# Nanobody variants against a bacterial phycobilisome protein

The starting design was a nanobody set against a mostly helical face of a bacterial phycobilisome protein.

Target: MNKSQLLQTCNQLKQVSETAAMEYASKANKLVSEMNVLMLARPDIEALVGKENLAMMQDNHSNHIRFITSILKDFNSEVLVETILWVFRAYRSRGFSTNYWAAQLNTWVQLIECELTVASYNEVLPLYEWMQVNIPIFVKLSDEMLESPNN

Starting nanobody: EVQLVESGGRLVRTGGSLRLSCAASGFNFTPIAMGWFRQAPGKEREVVAAINMEEGSAWHADSVKGRFTISRDNAKNTVYLQMNSLKPEDTAVYYCAAFFTSRTTGRIAFYWGQGTQVTVSS

In silico complex, binder last:
């Protein structure tokens, strides 16, 4: 799958309701705090992110929440795809394991299920599932961009 | 329903020590992780320490590493924060957070304590 085909799959995602977007935004600080505790308490976390990168991981949680809040308020498939590929490159170059992404996204899904109303959760979940399913493609495309220094 | 009861916060002089505790009570839950947060006046709440309740792996923030130690007692569903060499900048409300898996549904459930005040005087 190339980037254009990935973008086509992303175009099938729907703009969530204003209610769902605002609820997610209202839970943002709580979600980051909870994510930090759960990930920092993982026995394998240093293998996933590198011993020196635990602060960078916490920054990633904050950046993820701010970015997803923006995407939920005004969905843009090109911005979503480009930002994800950039994030994958940046963290891979710092030594994050590719297994980190599945661990992170699985944890986000658990947390949003706990924090959001069922209605908002059902609206937001397809975005997270799209990210989870496409991790192999994000890894492939971001690795190709690292091999091509003009990206 | 799970309840968290925090204790141990008080006034202490610079260089002193305190031990905070957080006891979780409730039925049909398996503990996953517990942590300590703090919020100083005018600042954001920050994670200070976290511990895996099954394996006991612990993490401490750089600002407290070597001075604070998180530990657990699984028989009591309790975590502790041993605070040594206290500094005025450690003055904050300290909050416990606990994460459990429901034995009946498998979902994560999480709880926050109401906080305990720690004040470090010069």

Numbering is sequential along each chain, with no antibody scheme. The binder's Phe99 lay against target Glu34, Val37 and Leu38, with framework Phe37 and Trp112 on the same helix. CDR2 reached target Leu40 through Pro43, where that helix gives way to a loop. In CDR3, Arg107, Ile108 and Phe110 met another target helix, from Gln110 to Glu115.

All structures and outcomes here were computed from predicted interfaces, not measured. Each step was made from, and compared with, the baseline: the best design up to then.

## Step 1: Ala33Glu, Glu55Val, Trp59Arg

Ala33Glu, Glu55Val and Trp59Arg were predicted to weaken binding greatly and were dropped. No reliable pose emerged. Ala33 had grazed target Val37, Leu38 and Ala41, and Trp59 had covered Leu40, so the new charges may have suited this nonpolar patch poorly.

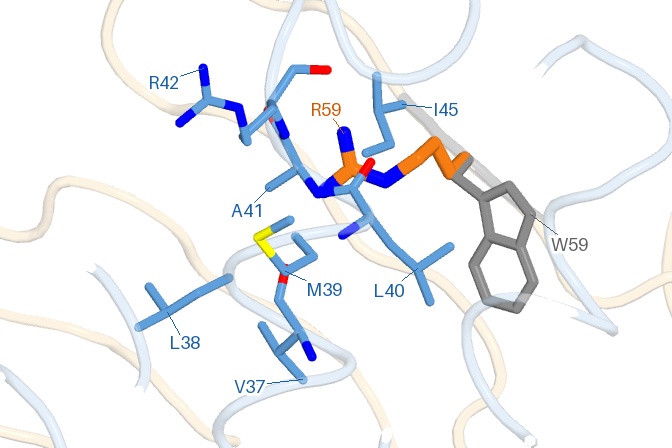
Trp59Arg laid onto the earlier pose near target Leu40, with the old side chain gray, the new orange and target residues blue. Here and below, any dashes link polar atoms that lie close in one sampled model; the text follows the consensus of the predictions, so the two can differ.

## Step 2: Glu55Ser, Ser57Tyr, Ile108Leu

Together, Glu55Ser, Ser57Tyr and Ile108Leu were predicted to strengthen binding greatly, giving a new baseline. In CDR2, Ser57 had only brushed target Pro43, whereas tyrosine spread over Ala41, Arg42, Pro43 and Ile45. Ser55 and Leu108 made lighter contact than their predecessors. An aromatic ring against the proline-bearing loop is a plausible explanation, although it was not isolated.

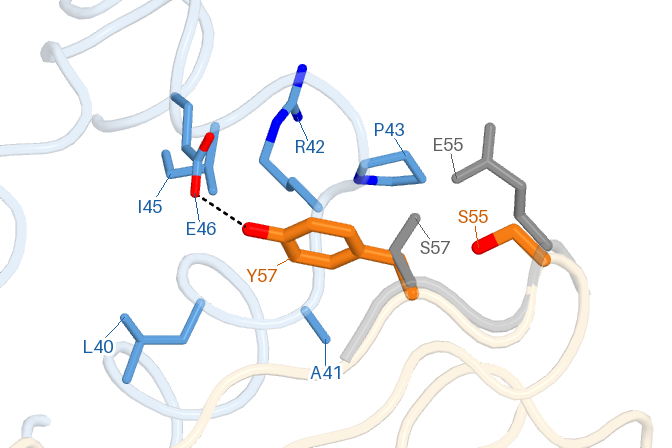
Ser57Tyr and Glu55Ser beside target Arg42, Pro43 and Ile45.

## Step 3: Leu108Trp, Phe110Ser

The CDR3 pair Leu108Trp and Phe110Ser was predicted to stabilize the complex and was kept. Tryptophan settled against target Leu38, Thr107 and Gln110, where leucine had sat loosely. Position 110 exchanged ring packing on target Glu34 for a hydrogen bond, a natural pairing of hydroxyl and carboxylate. Either change could have helped.

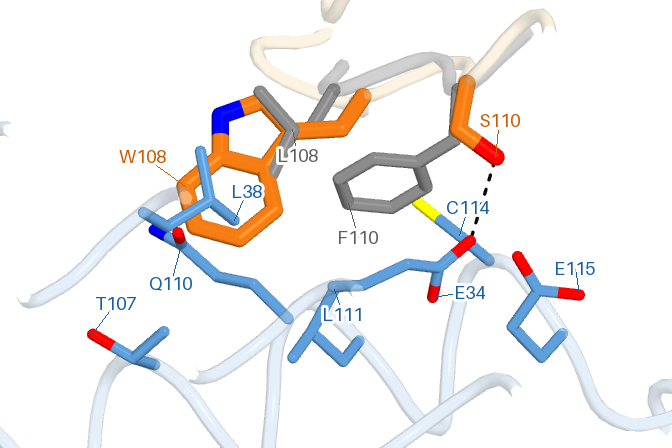
Leu108Trp and Phe110Ser with target Glu34, Leu38 and Gln110.

## Step 4: Ala33Ser, Trp108Tyr

With Ala33Ser and Trp108Tyr, predicted binding weakened sharply, and the baseline stood. The nanobody could not be placed confidently. Both mutations added hydroxyls at positions formerly near target Leu38, where burying them might be costly.

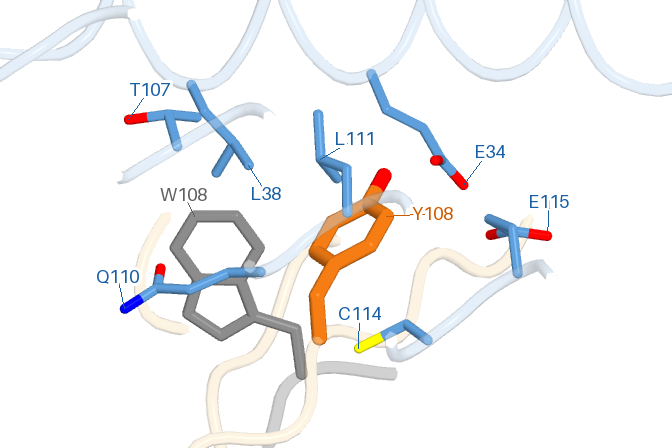
Trp108Tyr laid onto the earlier pose near target Leu38, Thr107 and Gln110.

## Step 5: Tyr57Lys, Trp108Leu

Tyr57Lys and Trp108Leu were predicted to strengthen binding, and both entered the baseline. Lys57 retained only Pro43 among the tyrosine's target partners, while Leu108 rested on target Gln110 and Leu111. This reduced packing does not readily explain the gain. In the new baseline, Ser110 hydrogen-bonded to target Glu115 as well as Glu34, which may have contributed.

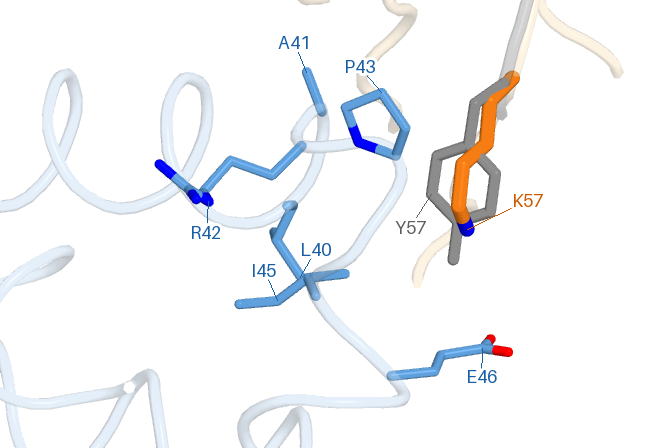
Tyr57Lys beside target Ala41, Pro43 and Ile45.

## Step 6: Arg107Lys, Leu108Ser, Ser110Pro

Combining Arg107Lys, Leu108Ser and Ser110Pro was predicted to destabilize the complex severely, so none was kept. Although still positive, Lys107 lost the salt bridge to target Glu113. Ser108 scarcely reached the helix that leucine had packed against, and Pro110 could not donate hydrogen bonds to the target glutamates. Any of these losses could have mattered.

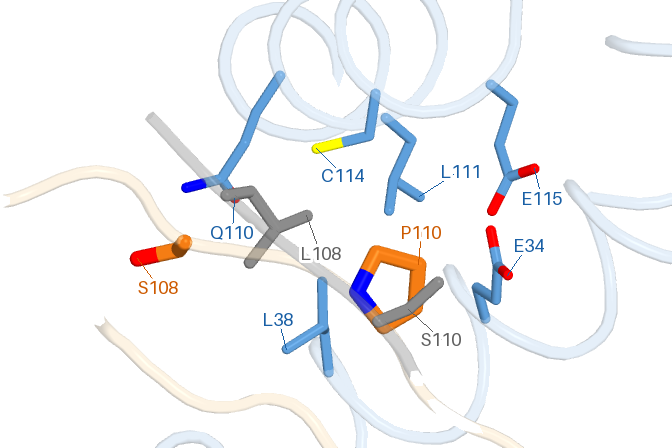
Ser110Pro and Leu108Ser with target Glu34, Gln110 and Glu115.

## Step 7: Leu108Phe, Ala109Val

Leu108Phe and Ala109Val gave much weaker predicted binding and were set aside. Phenylalanine kept target Gln110 but traded Leu111 for Leu38, while valine, like alanine, only skimmed Cys114. Across the interface, Lys57 lost its packing on target Pro43, suggesting that the bulkier CDR3 shifted the binder.

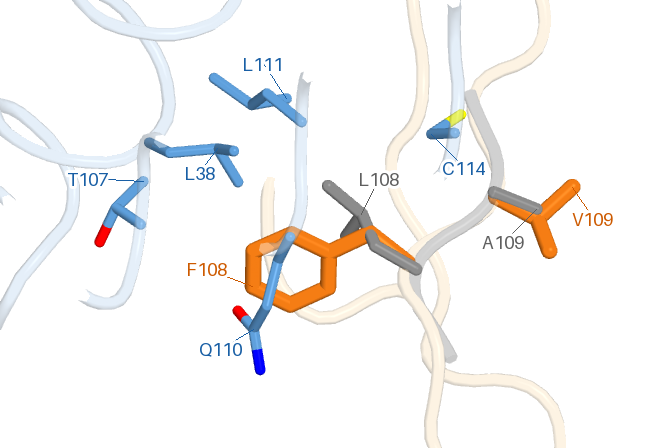
Leu108Phe and Ala109Val near target Leu38, Gln110 and Cys114.

## Step 8: Phe99Leu, Leu108Ile

Phe99Leu with Leu108Ile was predicted to destabilize the complex greatly, leaving the baseline unchanged. Both CDR3 positions kept their target partners. Elsewhere, Ile32 gained packing on target Leu38 and Lys57 lost it on Pro43. These modest differences do not explain so large a drop, though side-chain shape may matter.

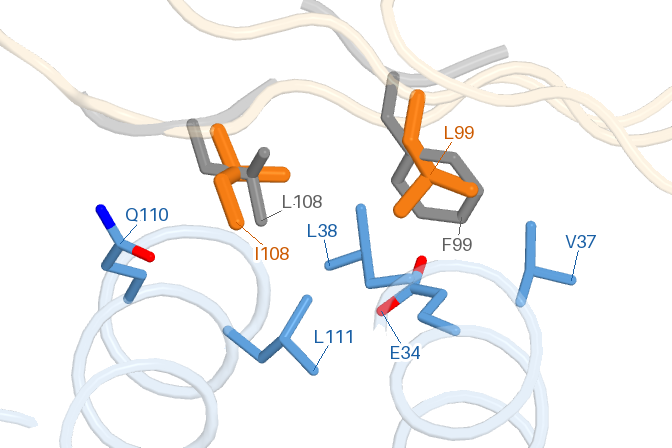
Phe99Leu and Leu108Ile against target Val37, Leu38 and Leu111.

## Step 9: Phe99Ile, Ala109Pro

For Phe99Ile and Ala109Pro, the prediction was weaker binding, and neither was retained. Ile99 met the same target residues as phenylalanine, Pro109 pressed against target Cys114, and the Gly106 backbone gained a hydrogen bond to target Gln110. However, framework Trp112 lost its hydrogen bond and packing with target Glu34. That loss, or the missing aromatic ring, may have outweighed the added contacts.

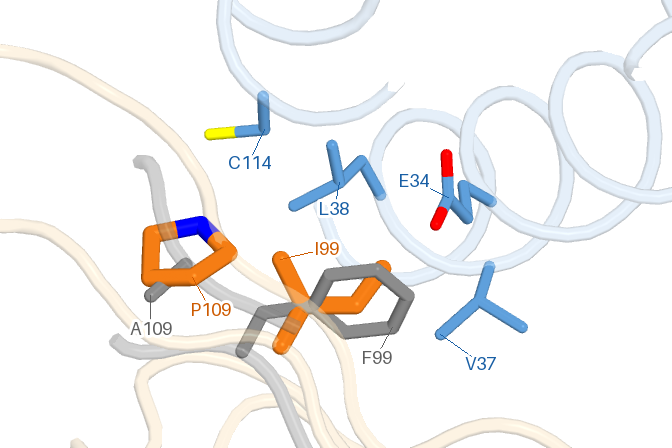
Phe99Ile and Ala109Pro with target Glu34, Val37, Leu38 and Cys114.

## Step 10: Asn52Leu, Ala109Leu, Ser110Lys

Asn52Leu, Ala109Leu and Ser110Lys were predicted to weaken binding markedly and were discarded. With no dependable pose, the cause is uncertain. Asn52 had hydrogen-bonded to the backbone of target Ala41, which a leucine side chain cannot do. Lysine complements the target's glutamates in charge but may have been too long for serine's place.

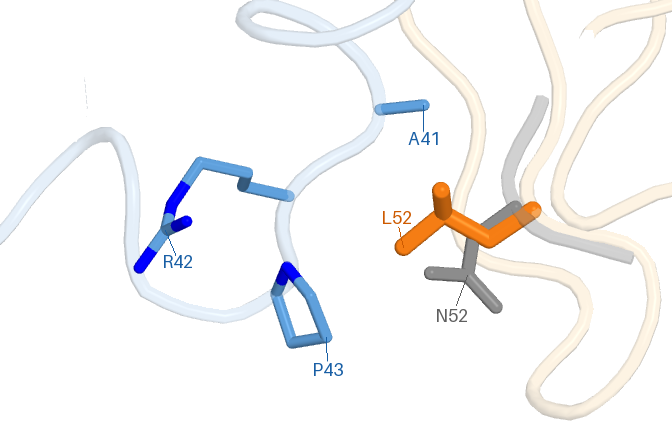
Asn52Leu laid onto the earlier pose beside target Ala41, Arg42 and Pro43.

## Step 11: Gly35Tyr, Asn52Arg, Phe99Met

Introducing Gly35Tyr, Asn52Arg and Phe99Met strongly destabilized the modelled complex, and the baseline held. The binding geometry was unresolved. Gly35 in CDR1 had lain close to target Val37, perhaps leaving no room for tyrosine, and the other mutations replaced the binder's partners for target Ala41 and Leu38.

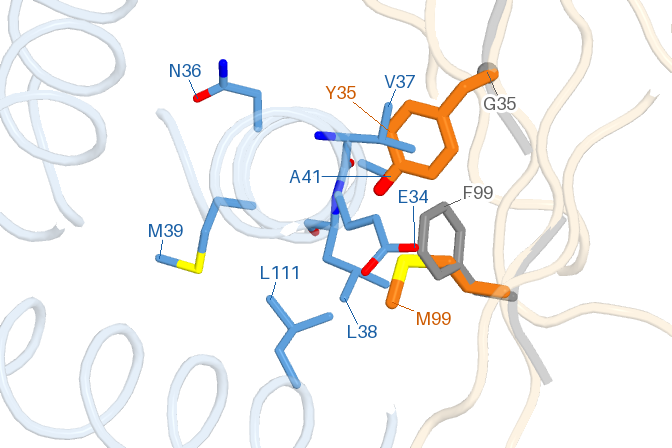
Phe99Met and Gly35Tyr laid onto the earlier pose near target Glu34, Val37 and Leu38.

## Step 12: Asn52Gln, Phe99Asp

Asn52Gln and Phe99Asp were predicted to weaken binding severely and were not adopted. No trustworthy placement was found. Aspartate would bring negative charge to target Glu34 and its nonpolar neighbours, while glutamine's extra length might misalign the hydrogen bond to target Ala41.

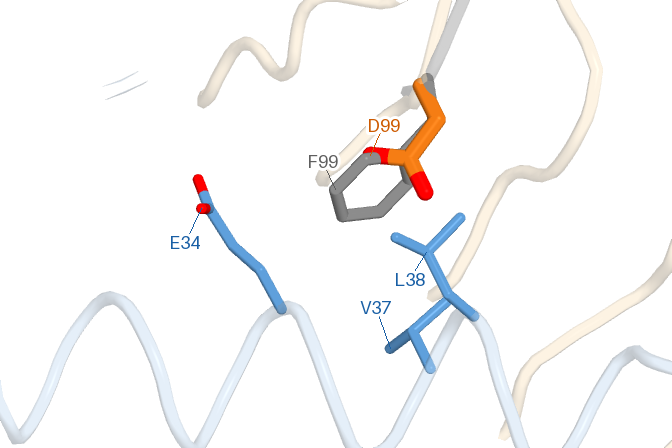
Phe99Asp laid onto the earlier pose against target Glu34, Val37 and Leu38.

## Step 13: Asn28Gly, Asn52Arg, Phe99Ser

The set Asn28Gly, Asn52Arg and Phe99Ser was predicted to destabilize the complex greatly and was dropped. Its pose was also uncertain. Asn28 in CDR1 had made no lasting target contact, so losing the Asn52 hydrogen bond or the Phe99 ring seems the likelier cause.

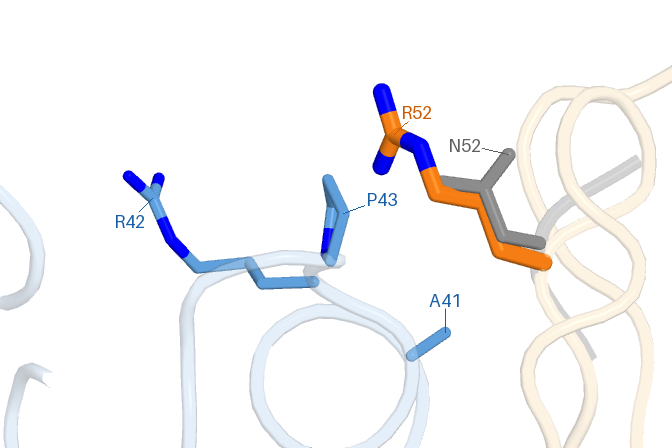
Asn52Arg with target Ala41, Arg42 and Pro43.

## Step 14: Met34Trp, Lys57Tyr, Trp59Phe

Met34Trp, Lys57Tyr and Trp59Phe were predicted to strengthen binding and formed the next baseline. Tyr57 again covered target Ala41, Arg42, Pro43 and Ile45. Phe59 kept target Leu40 and exchanged Gln58 for Leu54, a more hydrophobic partner. Val47 also gained packing on target Leu40, and Asn52 on Pro43. Trp34, like methionine, hardly touched target Val37, so any contribution from it was probably indirect. No single mutation can be credited.

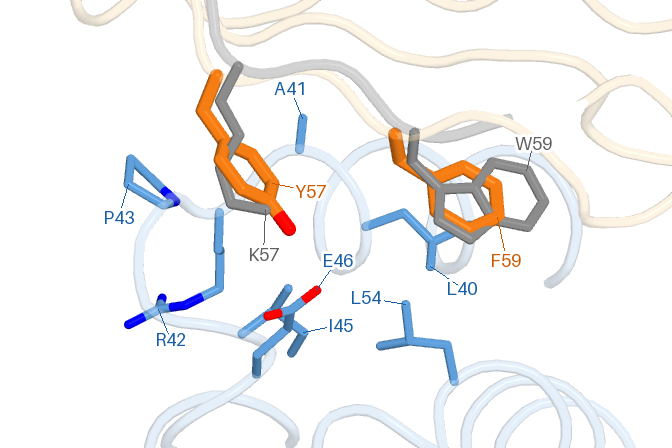
Lys57Tyr and Trp59Phe with target Leu40, Pro43, Ile45 and Leu54.

## Step 15: Ile51Leu, Asn52Val, Tyr57Arg

In CDR2, Ile51Leu, Asn52Val and Tyr57Arg were predicted to weaken binding sharply, and the baseline remained. Val52 still touched target Ala41 but lacked the backbone hydrogen bond, and Arg57 merely brushed the loop. Leu108 and Trp112 lost packing on target Gln110 and Ser33, respectively, suggesting that the disturbance spread.

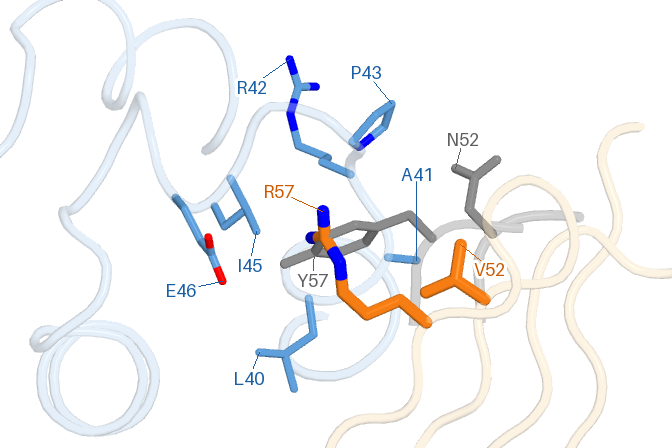
Tyr57Arg and Asn52Val beside target Ala41, Arg42 and Pro43.

## Step 16: Ile32Ser, Ser55Met

Ile32Ser plus Ser55Met made the predicted complex far less stable, and neither was carried forward. Met55 gained packing on target Pro43, while position 32 lost a faint contact with target Leu38. The contacts leave the size of this effect unexplained.

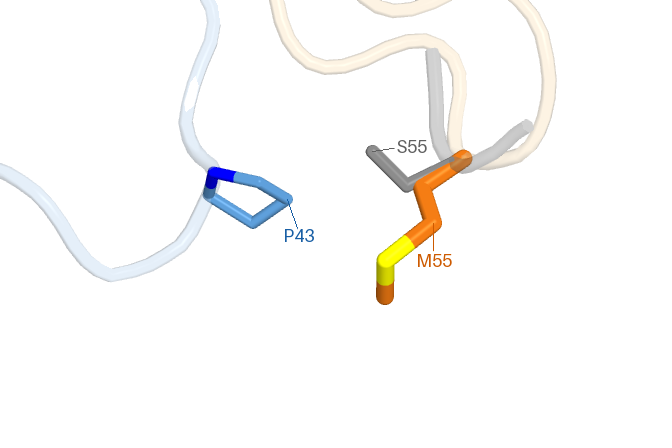
Ser55Met next to target Pro43.

## Step 17: Phe59Met, Ser110Arg

Phe59Met and Ser110Arg were predicted to weaken binding greatly and were rejected. No convincing pose resulted. Flexible methionine may have covered target Leu40 and Leu54 less well than a ring, and arginine may have crowded the site where serine bridged target Glu34 and Glu115.

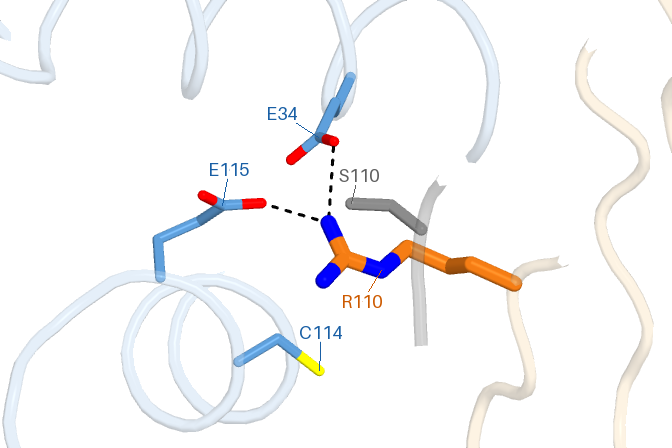
Ser110Arg with target Glu34, Cys114 and Glu115.

## The resulting design

The best design came from step 14 and differed from the start by Met34Trp, Glu55Ser, Ser57Tyr, Trp59Phe, Ile108Leu and Phe110Ser. It was predicted to bind far more strongly, with a confidently modelled interface.

Final nanobody: EVQLVESGGRLVRTGGSLRLSCAASGFNFTPIAWGWFRQAPGKEREVVAAINMESGYAFHADSVKGRFTISRDNAKNTVYLQMNSLKPEDTAVYYCAAFFTSRTTGRLASYWGQGTQVTVSS

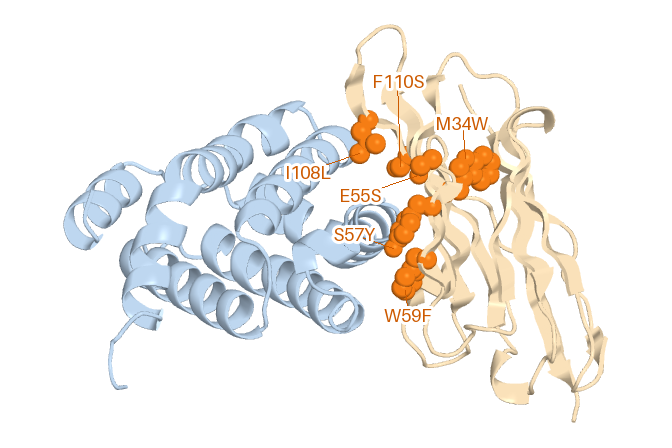
The whole final complex, with the target pale blue, the binder pale orange and side chains that differ from the start as orange spheres.

## What the predictions favor

Because mutations came in groups, these preferences are inferences. The predictions favor a hydrophobic centre: binder Phe99 on target Val37 and Leu38, supported by Phe37, Val47 and Trp112, with Phe59 over target Leu40 and Leu54.

Near the target's loop, they favor Asn52 donating a hydrogen bond to the Ala41 backbone. Tyr57 covered that loop broadly, although lysine there also appeared in an improved design.

In CDR3, they favor Arg107 paired with target Glu113, Leu108 against target Gln110 and Leu111, and a small hydrogen-bond donor, Ser110, between target Glu34 and Glu115.

They argue against replacing Asn52 or Phe99, putting charge on the nonpolar patch, or placing proline or long basic side chains at binder position 110.